Student: The target is a peptidase inhibitor I78 family protein from Sphingomonas: MIRFTALLLPVGLMACASYPAPMPGPARCSAGAVQGFVGRDARPRVVQNAKRRAGARDVRVIRPGQAVTMDFRSDRLNVEVDHRNNIRRLHCG

The starting binder is this nanobody: QLQLVESGGGLVQAGGSMRLSCAASRNIGDFNLGWHRQAPGKQRELVAKIMGSPTNYADSVKGRFTISRDNTKNTVYLQMNSLKVEDTAVYYCVALDGLTGGNYWGQGTQVTVSS

Modelled complex:
Amino acid sequence: MIRFTALLLPVGLMACASYPAPMPGPARCSAGAVQGFVGRDARPRVVQNAKRRAGARDVRVIRPGQAVTMDFRSDRLNVEVDHRNNIRRLHCG
Amino acid sequence: QLQLVESGGGLVQAGGSMRLSCAASRNIGDFNLGWHRQAPGKQRELVAKIMGSPTNYADSVKGRFTISRDNTKNTVYLQMNSLKVEDTAVYYCVALDGLTGGNYWGQGTQVTVSS
Repeated sequence: MIRFTALLLPVGLMACASYPAPMPGPARCSAGAVQGFVGRDARPRVVQNAKRRAGARDVRVIRPGQAVTMDFRSDRLNVEVDHRNNIRRLHCG
Repeated sequence: QLQLVESGGGLVQAGGSMRLSCAASRNIGDFNLGWHRQAPGKQRELVAKIMGSPTNYADSVKGRFTISRDNTKNTVYLQMNSLKVEDTAVYYCVALDGLTGGNYWGQGTQVTVSS
């Protein structure tokens, strides 16, 4: 399944020093919008649909015991799965 | 709308230990949390993160630093052991809202490690 991922870089505008609440933008991550995916088989199409509905730029599947990367990304959807490949948790990060 | 306040920094001798605390203004259960540091003239770096249960650390602090959280106290901790002069930096607590992707940063606490 080939997806066209538009390279929509967020404007290089820095938020204020207090790191306010999420700023409006073209590509953000709303994991609240995709909680209905919990329990589904994490097939590629399902994962890409979840990414699209969350408005996320990127998505990754996290398997049991997998180390997470040393970064925080507000535009990435994390899809945690169980050993049977069923979606257990969706969250931005 | 999340405020983070770091405390516990100060002066410590090399080889010593220090625990940083980060008090959040509300429940942090849905947040992914971490500690960044910035030494003078250096870029800010993420040294520890905790996502629910999984943790990870920068190689430079692995085995010496431990991140933890107490959701009942809305507090994140960084236990720093075997401190080195190169650990001298301002340490920032960071929180990322797992539902919205929002980022929140504290104002930082200075850690100075003397030889």

What does the site look like?

Tutor: On the target, a loop presents the hydrophobic V68, M70 and F72, with T69, D71 and S74 among their neighbours. Strands contribute I62, H91, C92 and the charged R60, E80 and R89, while A31 and G32 lie in a helix. Numbering runs sequentially along each chain, without an antibody scheme. All structures and binding effects here are inferred by computation rather than observed.

Student: The first step changes G to E at position 101, in the binder's CDR3. What does the glycine touch, and what happens?

Tutor: The starting design cannot be placed reliably on the target, so its contacts are unknown. The mutation gives a predicted loss. The variant's placement is also uncertain, leaving no structural explanation, and the start remains the working design.

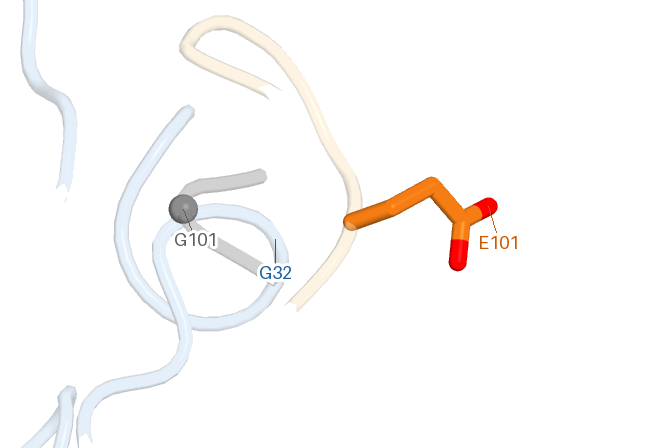
G to E at position 101 near target G32, with the old binder laid onto the new pose, the old side chain gray, the new one orange and target residues blue. Only one of the repeated predictions is pictured each time, with dashes for its possible hydrogen bonds; the discussion ignores those that don't recur across predictions.

Student: What about G to I at position 98, in the same loop?

Tutor: This glycine has no assignable partners either, and the result is a predicted loss. With neither version docked convincingly, contacts cannot say why.

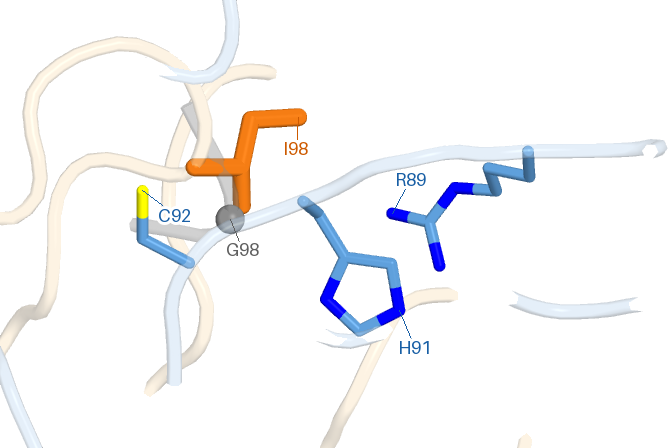
G to I at position 98, with target R89, H91 and C92.

Student: In CDR2, what comes of P to I at position 54?

Tutor: The proline's contacts are likewise unknown. Replacing it brings a predicted gain, and I54 enters the working design. The binder now has a credible pose, with I54 against target V68. A hydrophobic contact may help anchor the loop, though releasing proline's backbone constraint could also contribute.

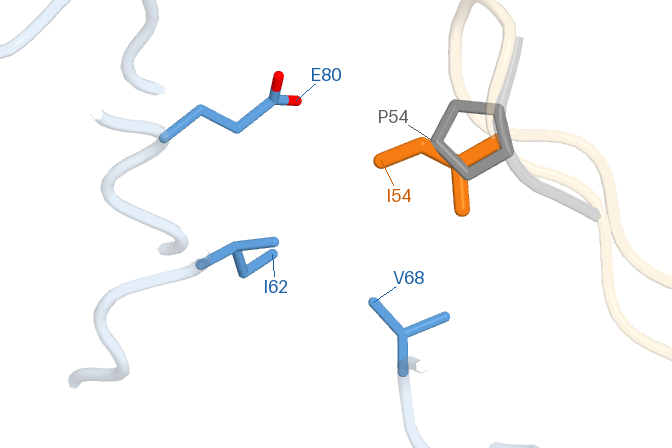
P to I at position 54, with target I62, V68 and E80.

Student: Next is N to Y at position 32, in CDR1. What is the asparagine doing?

Tutor: It rests against target F72 and hydrogen bonds to H91 and the backbone of C92. Tyrosine causes a large predicted loss, and no dependable pose remains. The ring is probably too bulky for a spot where a small amide reaches its polar partners.

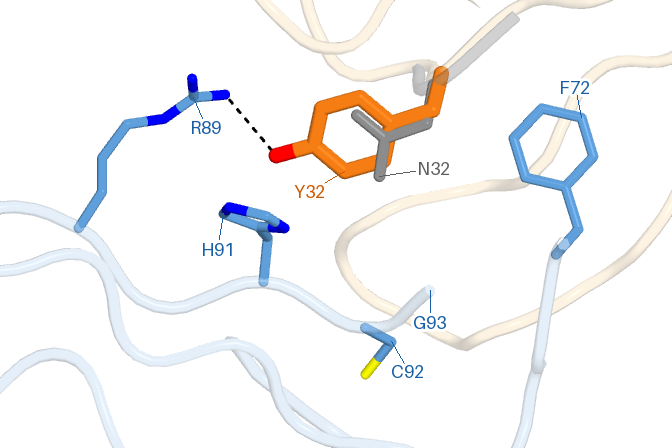
N to Y at position 32, with target F72, R89, H91, C92 and G93.

Student: And D to I at position 97, in CDR3?

Tutor: The aspartate only grazes target C92. The predicted loss is nevertheless large, and the binder's placement becomes uncertain. So faint a contact does not explain that; perhaps the aspartate supports the loop's own shape.

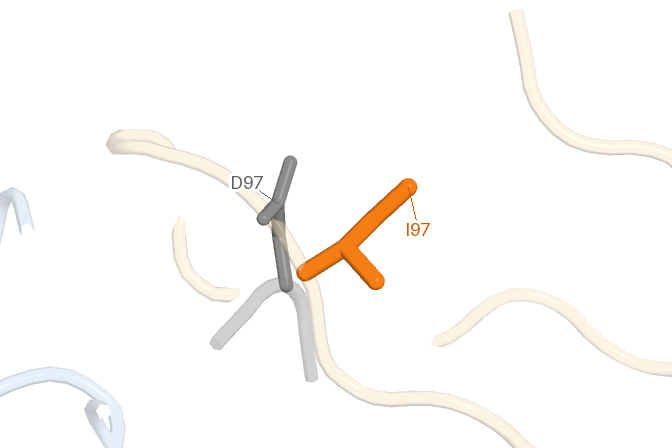
D to I at position 97, with no target residue close enough to be drawn.

Student: How does K to L at position 49, in CDR2, fare?

Tutor: The lysine lies against target V68, M70 and F72, hydrogen bonds to the backbone of T69 and D71, and sits near the similarly charged R60. Leucine yields a predicted gain and is carried forward. It keeps the hydrophobic contacts, although the hydrogen bonds go and binder L46 leaves target F72. Removing a positive charge from a greasy patch beside an arginine plausibly outweighs those costs.

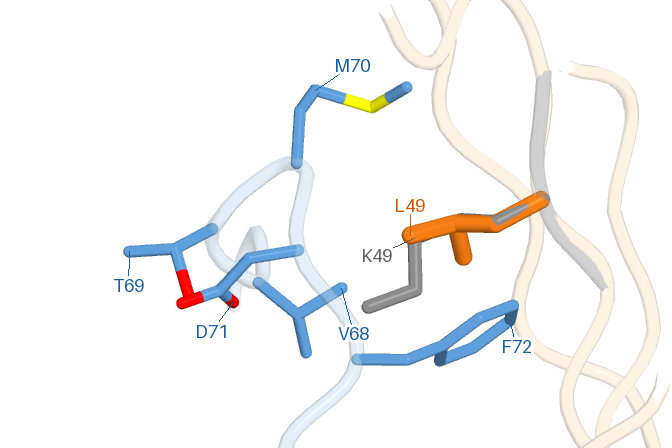
K to L at position 49, with the old binder laid onto the new pose and target V68, T69, M70, D71 and F72 drawn.

Student: With I54 and L49 in place, what does G to D at position 98 do?

Tutor: The glycine makes a backbone hydrogen bond with the backbone of target C92. This step ends in a large predicted loss. Aspartate keeps that bond, touches target H91 and forms a salt bridge with R89. However, binder L96 loses target C92, and binder L99 gains packing against target A31 but loses its backbone bond to G32. The charge may be accommodated only by shifting the loop, so a new salt bridge need not mean a better interface.

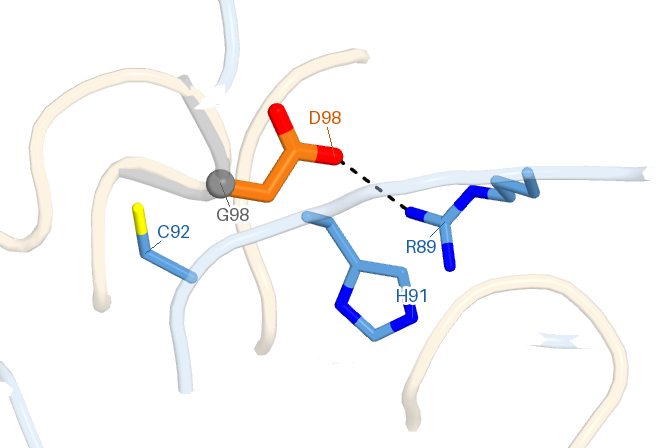
G to D at position 98, with target R89, H91 and C92.

Student: Back in CDR2, what about M to E at position 51?

Tutor: The methionine nestles among target V68, F72 and H91. A large predicted loss follows, with no trustworthy pose. Burying a carboxylate in these largely nonpolar surroundings would probably strip away its water without enough compensation.

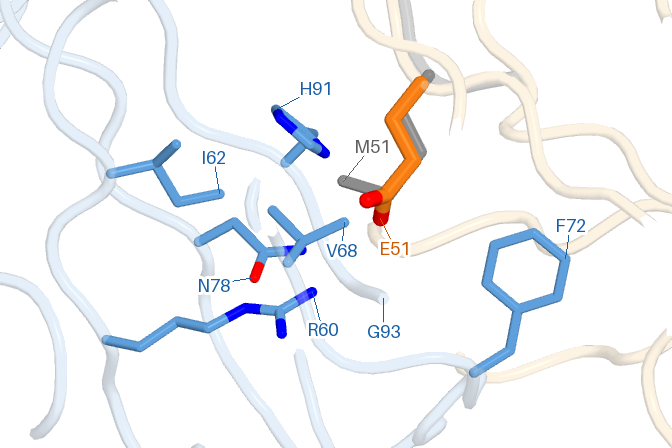
M to E at position 51, with the variant laid onto the earlier pose near target R60, V68, F72 and H91.

Student: Further along CDR2 comes Y to M at position 57.

Tutor: The tyrosine just brushes target M70. Predicted binding is essentially unchanged, so the working design keeps Y57. Methionine makes the same marginal contact, while binder I54 picks up target E80. This position seems peripheral to the interface.

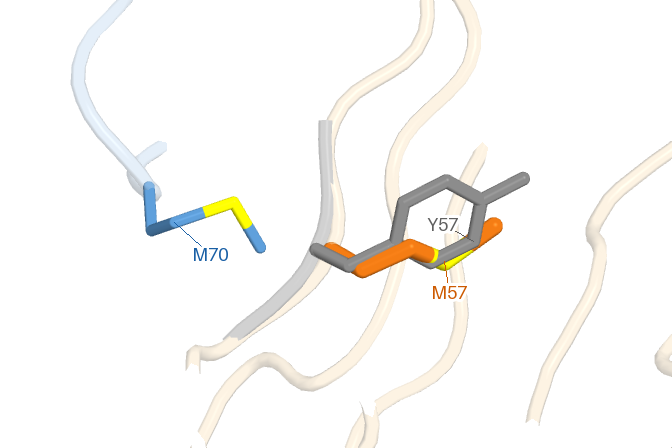
Y to M at position 57, with target M70.

Student: What happens with I to G at position 54?

Tutor: The isoleucine leans on target V68. Glycine produces a large predicted loss, and the binder no longer docks convincingly. Since glycine also lacks proline's constraint, this suggests that the isoleucine side chain itself matters, though extra flexibility could hurt too.

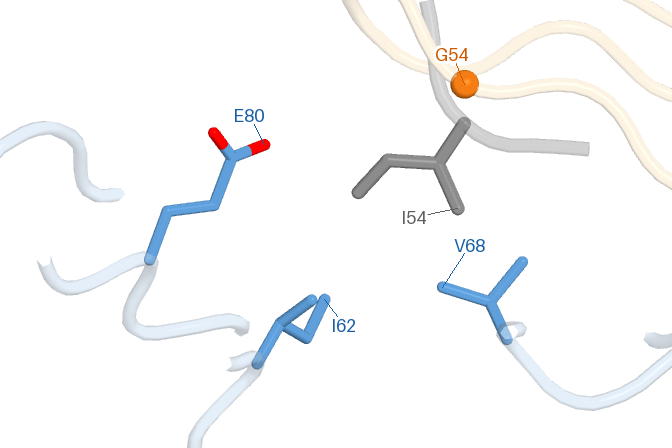
I to G at position 54, with target I62, V68 and E80.

Student: And N to K at position 56, also in CDR2?

Tutor: The asparagine hydrogen bonds to the backbone of target V68 and touches M70. For lysine, the outcome is a predicted loss. It lies along target V68, T69 and M70 without that bond, and binder L49 and I54 both lose contact with V68. The longer chain may displace its neighbours from the patch.

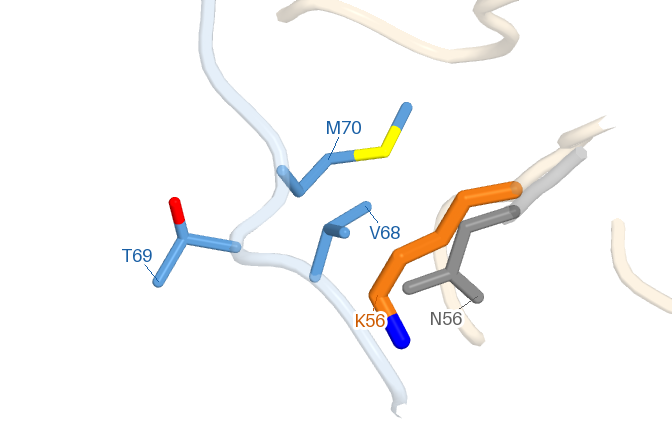
N to K at position 56, with target V68, T69 and M70.

Student: What does N to I at position 32 give?

Tutor: The asparagine still contacts target F72 and bonds to H91 and the C92 backbone. There is a predicted loss. Isoleucine packs against F72, H91 and G93, but its side chain cannot hydrogen bond. Binder M51, L96 and L99 also lose their links to target F72, S74 and G32, respectively. Together with the tyrosine result, this points to a need for a compact polar group.

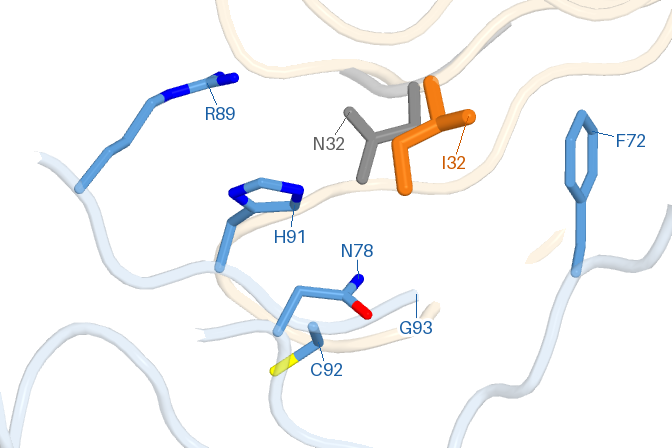
N to I at position 32, with target F72, H91, C92 and G93.

Student: In CDR3, how about L to R at position 99?

Tutor: The leucine's backbone hydrogen bonds to the backbone of target A31 and G32. The prediction stays about level, and L99 is retained. Arginine keeps the bond to A31, though not to G32. Contact through the main chain may explain why such a different side chain is tolerated.

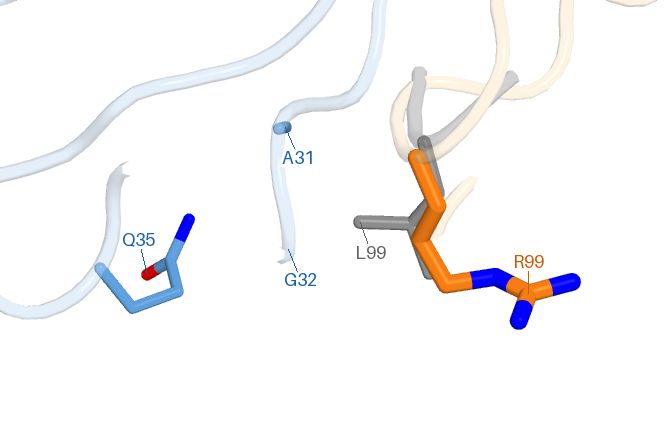
L to R at position 99, with target A31, G32 and Q35.

Student: What follows from G to M at position 101?

Tutor: In the working design, this glycine's backbone hydrogen bonds to target S74. Methionine brings a large predicted loss. It touches target C29, S74 and C92, but the bond is gone. Although binder L46 regains target F72, binder L49, L96 and L99 lose their links to V68, C92 and G32, respectively. A side chain here seems to lever other parts of the interface out of place.

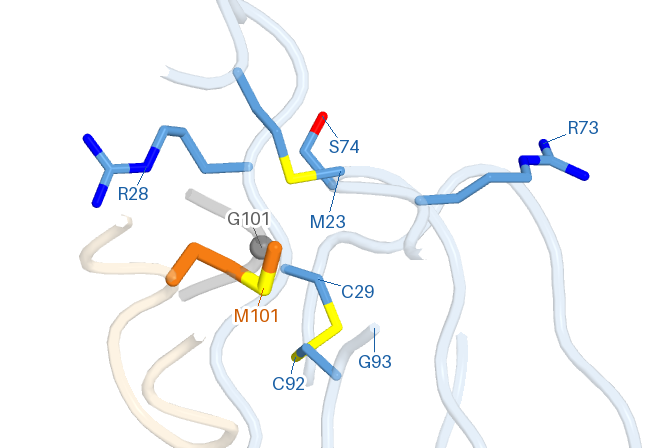
G to M at position 101, with target R28, C29, R73, S74 and C92.

Student: What does G to I at position 98 do in the current working design?

Tutor: The glycine pairs with target C92, backbone to backbone. This time the mutation gives a predicted gain, and I98 is kept. It preserves that bond and packs against target H91, while binder I54 adds contact with target E80 and binder L99 with target A31. Unlike aspartate, it appears to add packing without disturbing its neighbours. The same mutation is a predicted loss in the starting design, so its benefit probably depends on the pose available with I54, L49 or both.

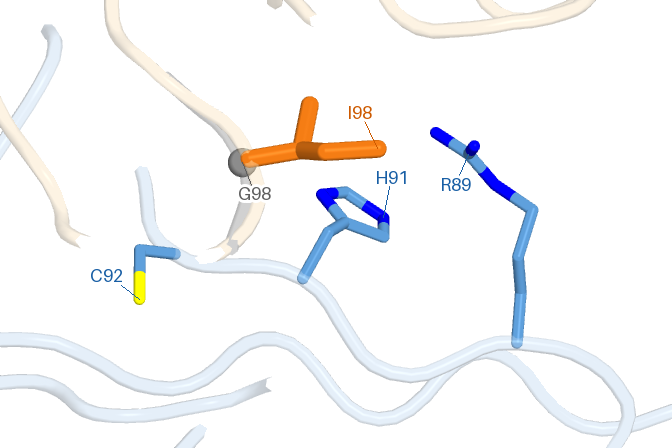
G to I at position 98, with target R89, H91 and C92.

Student: And G to M at position 101, now alongside I98?

Tutor: The glycine still has its backbone bond to target S74. Again the predicted loss is large, and now the binder cannot be placed with confidence. Since glutamate is also unfavorable here, the loop may need glycine's small size or backbone freedom.

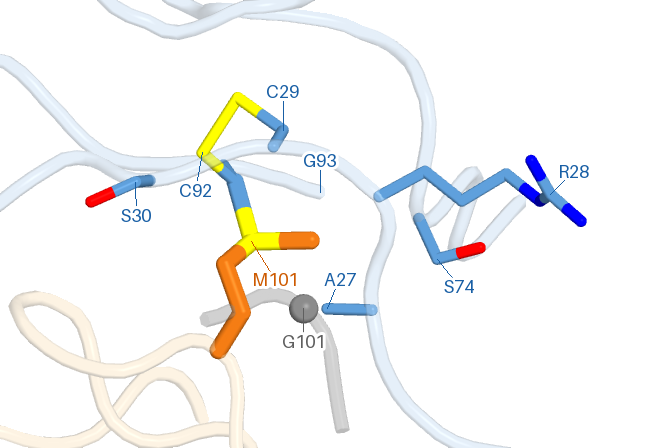
G to M at position 101, with target R28, C29, S30, S74 and C92.

Student: How does N to L at position 56 compare with the working design?

Tutor: The asparagine bonds to the target's V68 backbone and rests on M70. Leucine leads to a large predicted loss. It touches both residues but cannot make the bond; binder L49 and M51 lose V68, and M51 also loses F72. Because leucine is similar in size, the amide's chemistry is likely what matters.

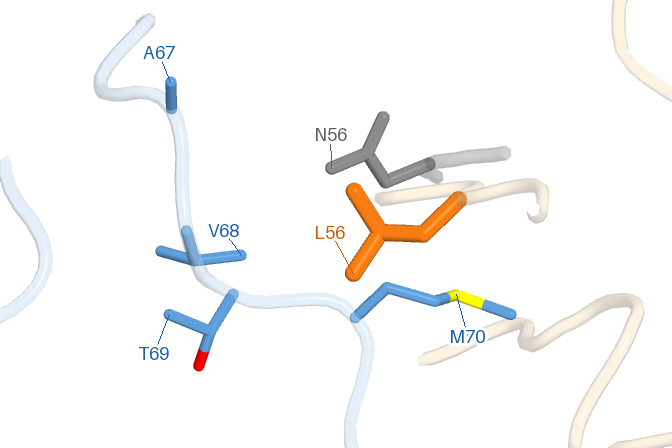
N to L at position 56, with target A67, V68, T69 and M70.

Student: What about N to Y at position 56?

Tutor: The same asparagine contacts with target V68 and M70 are at stake. The result is a large predicted loss, without a reliable pose. Like lysine and leucine, tyrosine presumably cannot reproduce the short amide's hydrogen bond, and its bulk may add crowding.

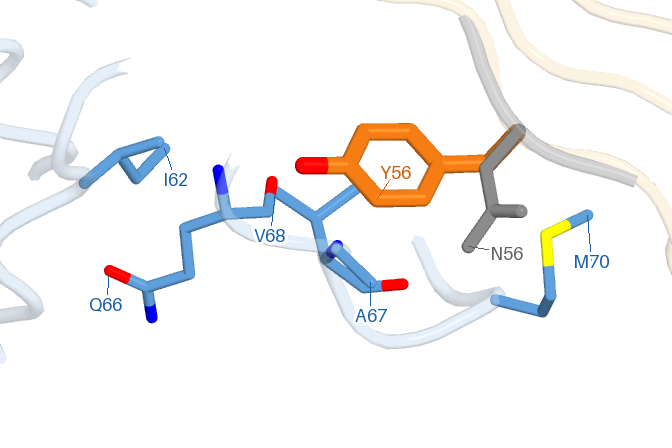
N to Y at position 56, with the variant laid onto the earlier pose near target I62, Q66, A67, V68 and M70.

Student: Which design comes out best overall?

Tutor: The one combining P to I at position 54, K to L at position 49 and G to I at position 98. It shows a large predicted gain over the start, with moderate confidence in the modelled interface. Its sequence is: QLQLVESGGGLVQAGGSMRLSCAASRNIGDFNLGWHRQAPGKQRELVALIMGSITNYADSVKGRFTISRDNTKNTVYLQMNSLKVEDTAVYYCVALDILTGGNYWGQGTQVTVSS

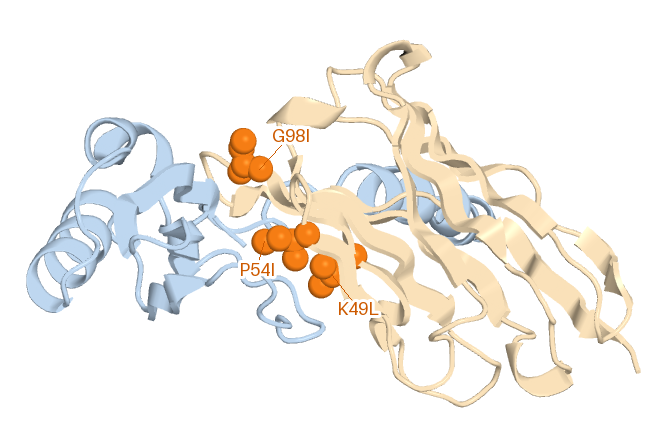
The whole final complex, with the target pale blue, the binder pale orange and the side chains that differ from the start as orange spheres.

Student: So what does this target want from a binder?

Tutor: The predictions favor hydrophobic side chains over target V68, M70 and F72, supplied by binder L49, M51 and I54, with further contacts from the unvaried L46, V94 and L96. They favor asparagine at binder positions 32 and 56, where a small amide can bond to the target's backbone. In CDR3, they favor backbone bonds to target A31, C92 and S74, with isoleucine at 98 against target H91 once the CDR2 mutations are present. They also favor keeping binder G101 and D97, the latter for reasons the contacts do not reveal. Positions 57 and 99 tolerate the substitutions tried.

The predictions disfavor the charged residues tried at 49, 51 and 98, proline or glycine at 54, a side chain at 101, and trading either asparagine's hydrogen bonding for more packing. An added contact is expected to help mainly when the surrounding ones survive.